# Reading a minibinder interface on a MarR regulator

The target is a MarR family transcriptional regulator from Pseudomonadota, or possibly one domain of it. The binder is a helical miniprotein of 92 residues.

Target sequence: MDQDPLAFRLFNEIGIISQLSAAIMTRVLPHGLSMAQFGVLNHFVRLGGERTPAKLANAFQVTRGAMTNTLTRLEAQGFVSLRADPDDGRGKIVQITDAGRQAREDALAVLMHEVAKLDGKVNWADIEEMLPKLEALRKILDEERFKAD

Starting binder: SNALDLPPGSPGSPMYKIDRRLVPIIRALVSSPNHSPEEYEAMLRELRRIRRDLRELLAILSPEQRETFKNLPRRVEEVMEDVEERLRRARQ

A model of the two together, with the target as the first chain:
Amino acid sequence: MDQDPLAFRLFNEIGIISQLSAAIMTRVLPHGLSMAQFGVLNHFVRLGGERTPAKLANAFQVTRGAMTNTLTRLEAQGFVSLRADPDDGRGKIVQITDAGRQAREDALAVLMHEVAKLDGKVNWADIEEMLPKLEALRKILDEERFKAD
Amino acid sequence: SNALDLPPGSPGSPMYKIDRRLVPIIRALVSSPNHSPEEYEAMLRELRRIRRDLRELLAILSPEQRETFKNLPRRVEEVMEDVEERLRRARQ
């Protein structure tokens, strides 16, 4: 039986796993969070600092409008704050709040409880060995998307 | 309470407080596969209070708000089932 090319099999597997993991996350997210909202909170916790809505939209590869909707909902819940950019009179600066950091930690706790249903089915040592390879691939793909034609 | 004037799910709101009460139980379950029967019984007592309070809150939410928070009733039930199963094993 012929197999599809290796790169395609990899990307296809990643895509299917991404859909499956998103379903798990969507099922468990606390505080009424959507996946988009959680993604923003996670981004701030992992990377720190402040961001403009434009930089966030670019990082998540979504439209400015979609990111603005997500940020508006997060601000209404008190999980981020938006303030005027002192260097850009029309711009905004986004920052995660303490409540937003707590909401992200709550989400991790709930996720870990959900994924514990996979204990005995998943070899977590194999997953631990796999992660650095996936991170290396992610960095390559991320770098390549910024190259000019 | 006056907290019902806050956006649902925001800090200080009743829906947020429900999740905040549930999370310590979840952390305890994740941190260890085994607890004493007394600890599980205490968790179940709190989970029953959480379920009752949640049912009261859901009754006053709009349909849109109930959809936004639909995961929470399911999560409370799933955590209760997990604790009940662990308690049965601990008593063997």

The site includes the target's Thr26 to Gly32, which pass from a helix into a loop, a helical stretch from Ala99 to Lys117, and a patch at Ala76, Gln77 and Phe79. The binder meets it with helices 1 and 3 and an N-terminal loop.

All structures and binding changes here are computed predictions, not experimental observations. Each mutant is made from the best design so far and compared with it, and all mutations are in the binder.

## 1. Positions 71 and 74

Problem: What happens when helix 3 changes asparagine 71 to phenylalanine and arginine 74 to glutamine?

Solution: The mutant is about level by the score, so the starting design stays. Both original residues hydrogen-bond to the target's backbone, at Thr26 and Arg27 between them. Phe71 only packs there, and Gln74 makes no lasting contact. New packing, a new backbone bond from binder Arg75 and one less positive charge beside target Arg27 may offset the losses.

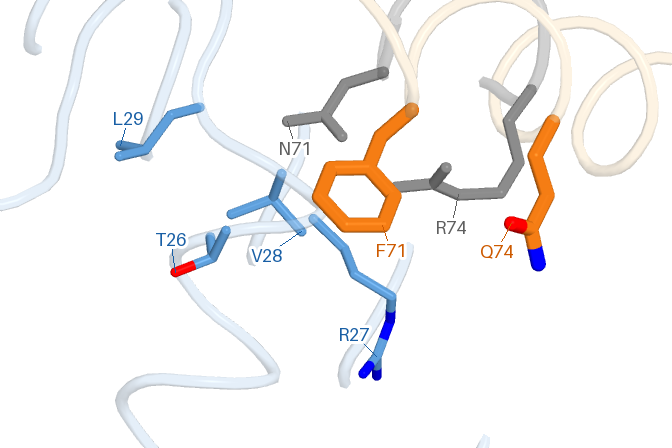
Asparagine 71 to phenylalanine and arginine 74 to glutamine beside target Thr26 to Leu29, with old side chains gray, new ones orange and target residues blue. These views use one predicted model apiece and draw its polar contacts as dashes; the text follows the consensus of the predictions, so the two can differ.

## 2. Positions 7, 69 and 82

Problem: How does the design respond to proline 7 to glycine, phenylalanine 69 to proline and aspartate 82 to leucine?

Solution: It becomes a far poorer predicted binder, with no reliable placement on the target. The original residues touch the target's Ala76, its His31 and Gly32, and its His113, respectively. Proline may disrupt helix 3, and leucine cannot make Asp82's hydrogen bond, but the effects cannot be separated.

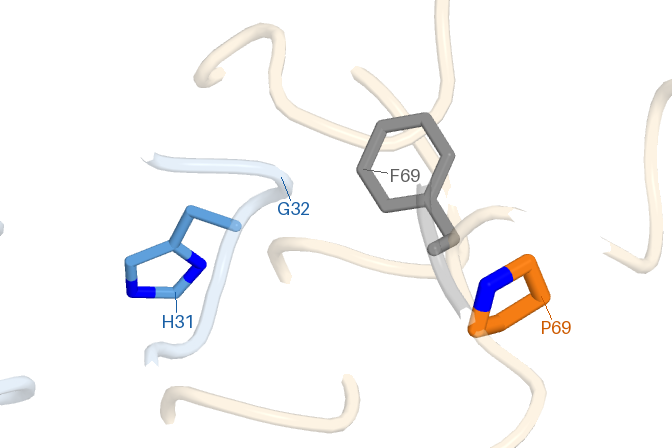
Phenylalanine 69 to proline near target His31 and Gly32.

## 3. Position 69

Problem: What does phenylalanine 69 to methionine do in helix 3?

Solution: Predicted binding is essentially unchanged, and the mutation is not kept. The ring rests against target His31 and Gly32, whereas methionine finds no consistent partner. Some other contacts fade too, so this packing seems dispensable.

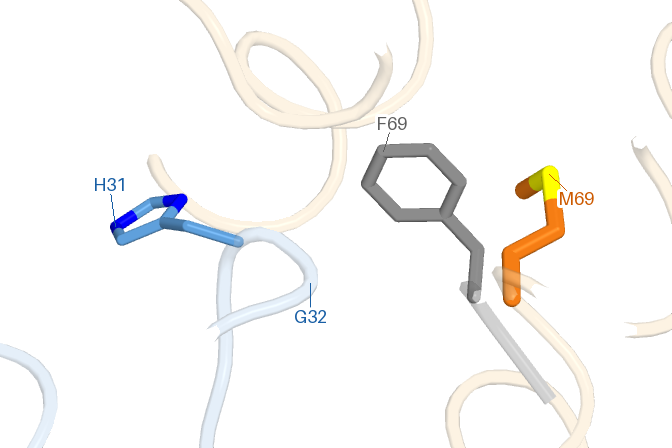
Phenylalanine 69 to methionine near target His31 and Gly32.

## 4. Positions 37 and 63

Problem: What follows from proline 37 to valine in helix 2 and proline 63 to alanine in helix 3?

Solution: The mutant outperforms in silico and becomes the best design so far. Neither position holds a contact with the target, before or after. Replacing proline restores a backbone NH and might steady a helix, but the interface offers no explanation.

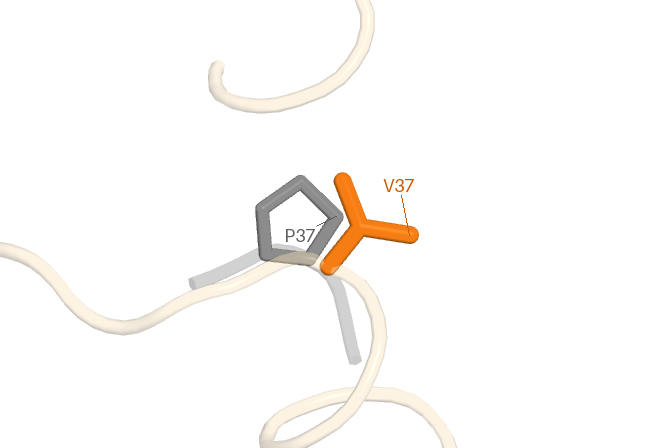
Proline 37 to valine, with no target residue close enough to draw.

## 5. Positions 19, 69 and 71

Problem: How do aspartate 19 to proline, phenylalanine 69 to tyrosine and asparagine 71 to threonine fare together?

Solution: This mutant is much less likely to bind, by the model, which cannot place it with confidence. Beforehand, Asp19 and Phe69 meet the target's His31 loop, and Asn71 bonds to the backbone of target Thr26, Arg27 and Leu29. Proline in helix 1 is a plausible culprit, though all three contacts are altered at once.

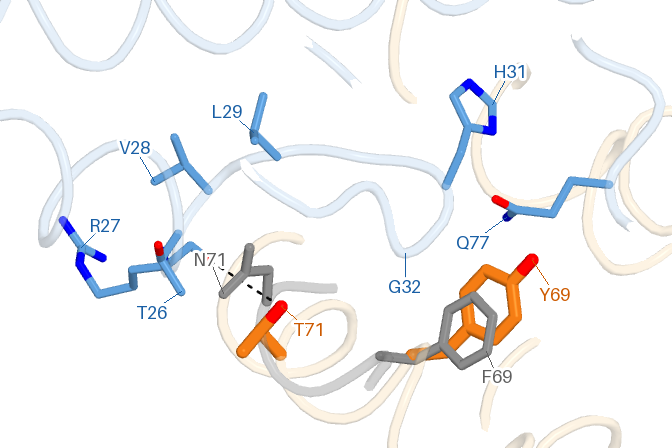
Asparagine 71 to threonine and phenylalanine 69 to tyrosine near target Thr26 to Leu29, His31 and Gly32.

## 6. Positions 9 and 26

Problem: What comes of glycine 9 to phenylalanine in the N-terminal loop, with isoleucine 26 to methionine in helix 1?

Solution: The pair is inferior by the score. Gly9 only grazes the target, while Phe9 presses against target His31, Gly32 and Gln77. Binder Ser10, Thr68 and Phe69 lose contacts with those same residues, suggesting that the ring crowds them out. Met26 retains isoleucine's packing on target Val110 and His113.

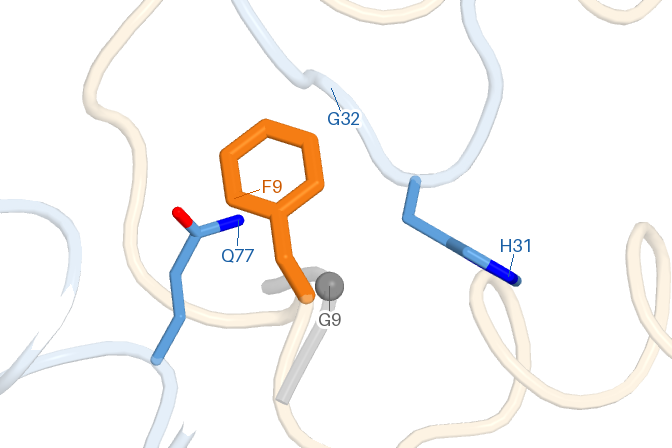
Glycine 9 to phenylalanine beside target His31, Gly32 and Gln77.

## 7. Position 19

Problem: What is the effect of aspartate 19 to glycine in helix 1?

Solution: The mutation is predicted to destabilize the complex. Aspartate lies against target Pro30 and His31 and hydrogen-bonds to the latter's backbone, while glycine scarcely reaches His31. Losing that anchor, along with glycine's poor fit to helices, probably outweighs new contacts from binder Arg27 and Arg75.

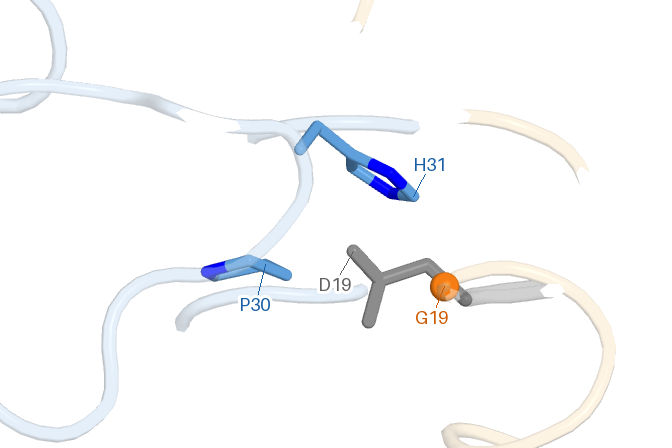
Aspartate 19 to glycine beside target Pro30 and His31.

## 8. Position 20

Problem: How does arginine 20 to lysine, in helix 1, compare?

Solution: The mutant underperforms in silico. Lysine preserves the salt bridge to target Asp106 and the packing on His31 but loses Gln102, and binder Asn71 gives up backbone bonds. Charge alone appears insufficient, perhaps because arginine's broad, flat tip covers more of this surface.

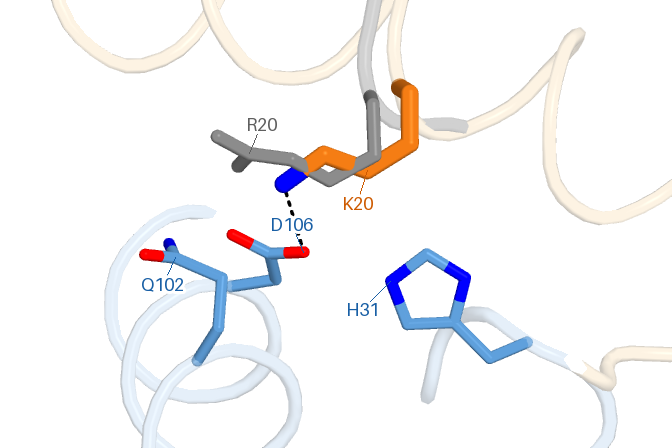
Arginine 20 to lysine among target His31, Gln102 and Asp106.

## 9. Positions 20 and 23

Problem: What if helix 1 takes arginine 20 to histidine and valine 23 to asparagine?

Solution: The result is far inferior by the score. The shorter, mostly neutral His20 keeps none of arginine's contacts. Asn23 adds a hydrogen bond to target Asp106, which valine only packs against, and binder Arg27 gains a salt bridge there. Apparently neither makes up for Arg20, though Asn23 may carry its own cost.

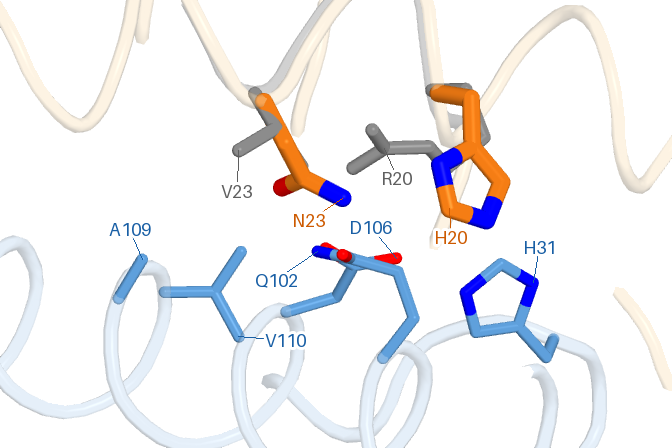
Arginine 20 to histidine and valine 23 to asparagine near target His31, Gln102 and Asp106.

## 10. Position 23

Problem: Where does valine 23 to isoleucine leave the design?

Solution: It is a better predicted binder and takes over as the best design so far. Both side chains pack on target Asp106. Isoleucine's extra carbon may fill the space near target Ala109 and Val110 more snugly, although no new contact appears.

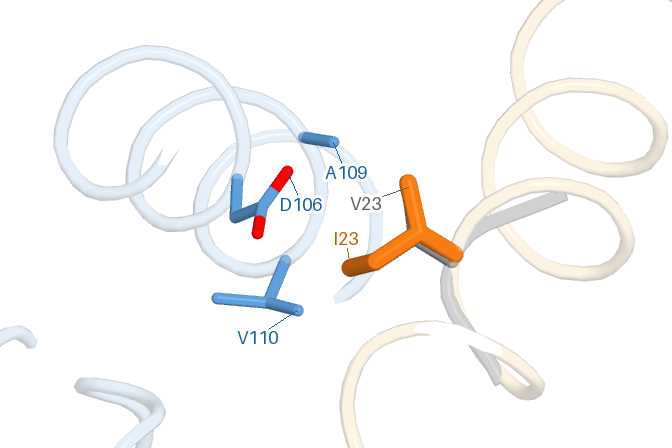
Valine 23 to isoleucine near target Asp106, Ala109 and Val110.

## 11. Position 65

Problem: What does glutamine 65 to serine do in helix 3?

Solution: The mutant is less likely to bind, by the model. Neither residue engages the target, yet binder Asn71 loses its bonds to the target's backbone. Serine favors helices less than glutamine does and may shift this one.

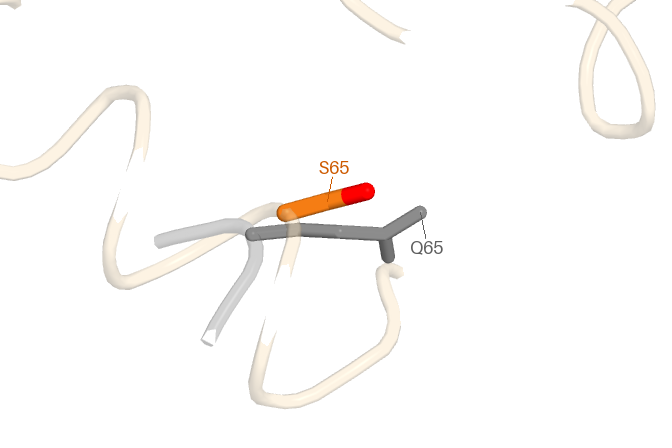
Glutamine 65 to serine, with no target residue within drawing range.

## 12. Positions 71, 72 and 74

Problem: How does helix 3 take asparagine 71 to aspartate, leucine 72 to glycine and arginine 74 to glutamate?

Solution: The mutant underperforms by a wide margin in silico. Asp71 and Glu74 merely brush the target, even though its Arg27 offers an opposite charge. Unlike the original residues, carboxylates cannot donate hydrogen bonds to backbone carbonyls. Since the first mutant tolerates losing those bonds, the added charges or a helix loosened by Gly72, which makes no target contact, may matter more.

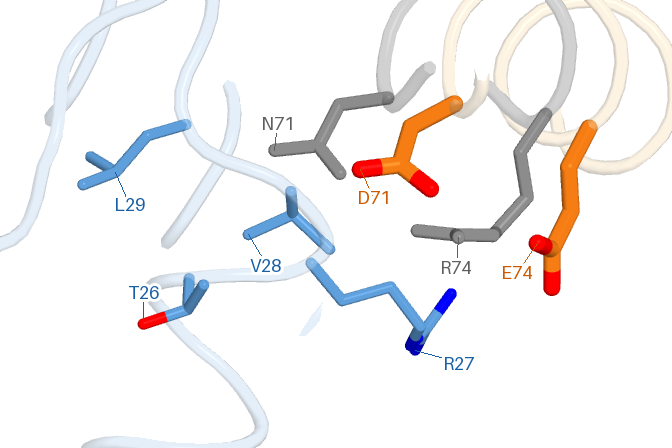
Asparagine 71 to aspartate and arginine 74 to glutamate beside target Thr26 to Leu29.

## 13. Position 15

Problem: What happens with methionine 15 to phenylalanine in helix 1?

Solution: It is predicted to destabilize the complex greatly. Neither side chain has a stable target contact, but binder Pro11, Phe69 and Asn71 each lose one. The rigid ring might disturb the binder's own packing, as the contacts hardly explain so large a drop.

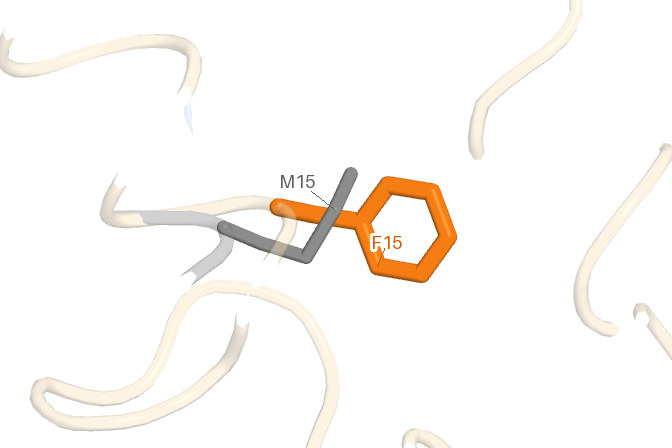
Methionine 15 to phenylalanine, with no target residue near enough to show.

## 14. Position 24

Problem: How does proline 24 to leucine affect helix 1?

Solution: The mutant performs about equally in silico and is not kept. Position 24 stays off the interface, while neighboring Ile23 gains packing on target Pro30 and Val110. Neither removing a proline nor adding contacts guarantees a gain.

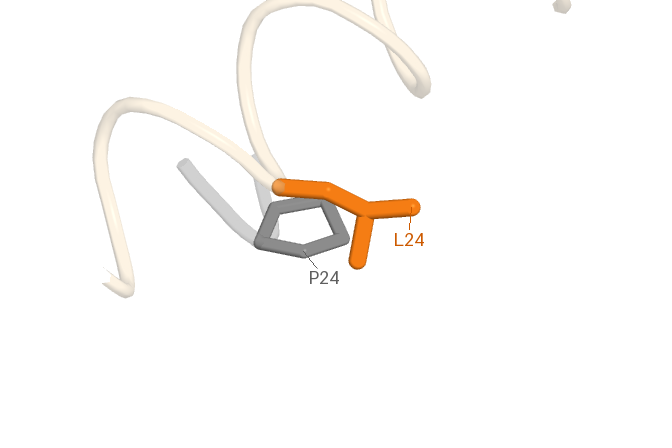
Proline 24 to leucine, with no target residue close enough to appear.

## 15. Positions 58, 69 and 80

Problem: What results from leucine 58 to glutamate in helix 2, with phenylalanine 69 to methionine and methionine 80 to tyrosine in helix 3?

Solution: The mutant is superior by the score and is now the best design so far. Met69 touches target His31 but gives up Gly32, and positions 58 and 80 remain off the interface. Met69 alone was neutral in the starting design, hinting at an effect of the other two on the binder itself, but no mutation can be credited individually.

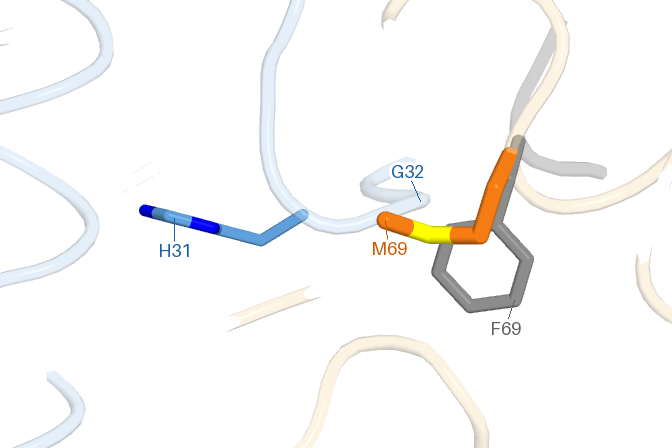
Phenylalanine 69 to methionine beside target His31 and Gly32.

## 16. Position 26

Problem: What does isoleucine 26 to methionine do on its own?

Solution: The mutant is about as likely to bind, by the model, so isoleucine stays. Methionine loses target Ala109 but still covers Val110 and His113. This tolerance points toward Phe9 as the liability in mutant 6, though the background differs.

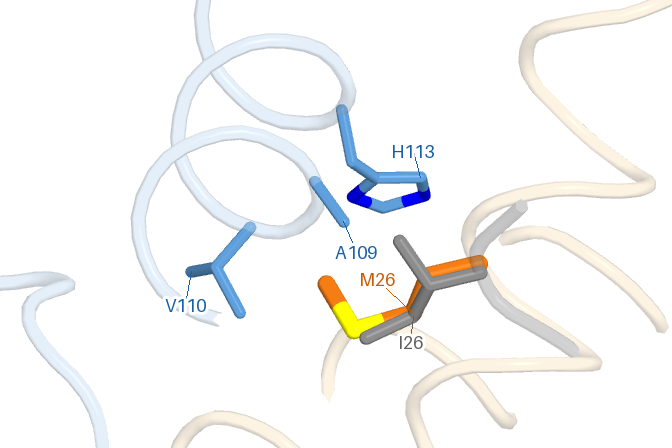
Isoleucine 26 to methionine against target Ala109, Val110 and His113.

## 17. Positions 23 and 78

Problem: How do isoleucine 23 to threonine and glutamate 78 to lysine fare?

Solution: They make a poorer predicted binder. The smaller, polar Thr23 nearly loses touch with target Asp106. Glu78, in helix 3, forms salt bridges with target Arg27 and Lys117, whereas Lys78 pairs with Glu114 and sits beside the like-charged Lys117. Either change could be responsible.

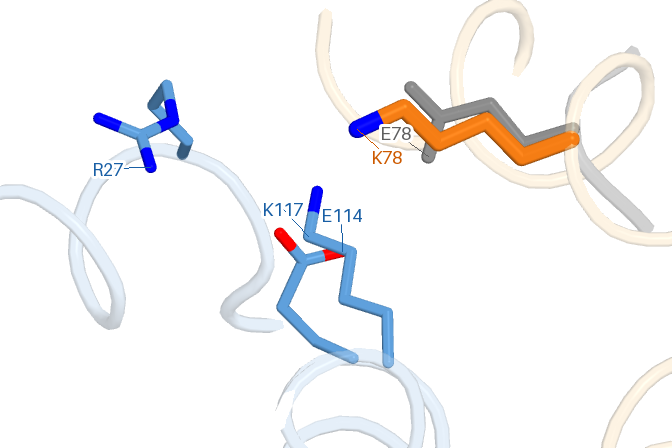
Glutamate 78 to lysine among target Arg27, Glu114 and Lys117.

## 18. Positions 20, 23 and 27

Problem: What if helix 1 carries arginine 20 to leucine, isoleucine 23 to phenylalanine and arginine 27 to leucine?

Solution: The mutant is far less likely to bind, by the model, and its position on the target is uncertain. Arg20 and Ile23 originally meet target Asp106, and binder Arg27 lies on target Ala109. The leucines probably leave Asp106 without a charged partner, and phenylalanine may be too bulky.

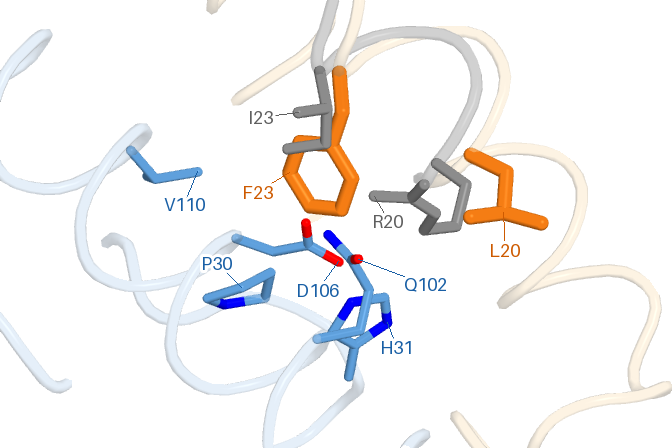
Isoleucine 23 to phenylalanine and arginine 20 to leucine near target His31, Gln102, Asp106 and Val110.

## The resulting design

The best design overall is mutant 15, which carries Ile23, Val37, Glu58, Ala63, Met69 and Tyr80. It is a far better predicted binder than the starting design, with a confidently modelled interface.

Final sequence: SNALDLPPGSPGSPMYKIDRRLIPIIRALVSSPNHSVEEYEAMLRELRRIRRDLRELEAILSAEQRETMKNLPRRVEEVYEDVEERLRRARQ

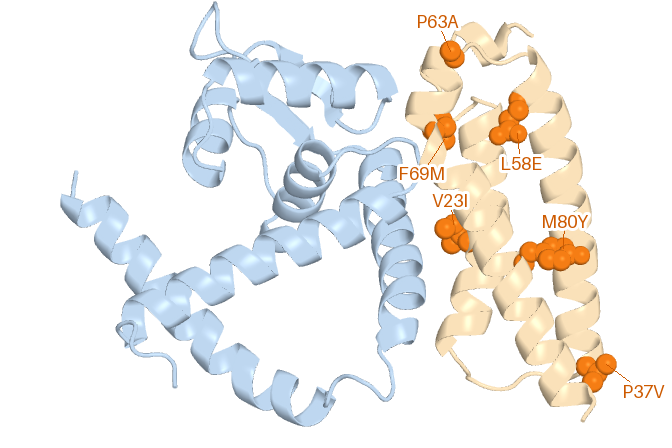
The whole final complex, with the target pale blue, the binder pale orange and side chains that differ from the start as orange spheres.

## What this target wants

On binder helix 1, the predictions favor Asp19 bonding to the backbone of target His31, and Arg20 spanning target His31, Gln102 and Asp106. Position 23 does best with isoleucine. Position 26 accepts isoleucine or methionine against target Val110 and His113.

On helix 3, the favored design keeps hydrogen-bond donors at 71, 74 and 75 facing the target's backbone from Thr26 to Leu29, although Phe71 with Gln74 is tolerated. Glu78 pairs with target Arg27 and Lys117, and Asp82 bonds to target His113, but neither is tested alone. Position 69 takes phenylalanine or methionine.

The predictions disfavor glycine at binder position 19, lysine at 20, phenylalanine at 15 and serine at 65. From combined mutations, they also caution against bulk at 9, acidic residues at 71 and 74, and new prolines or glycines in the helices. Positions that never touch the target figure in both gains and losses, so the binder's own fold seems to deserve as much care as its contacts.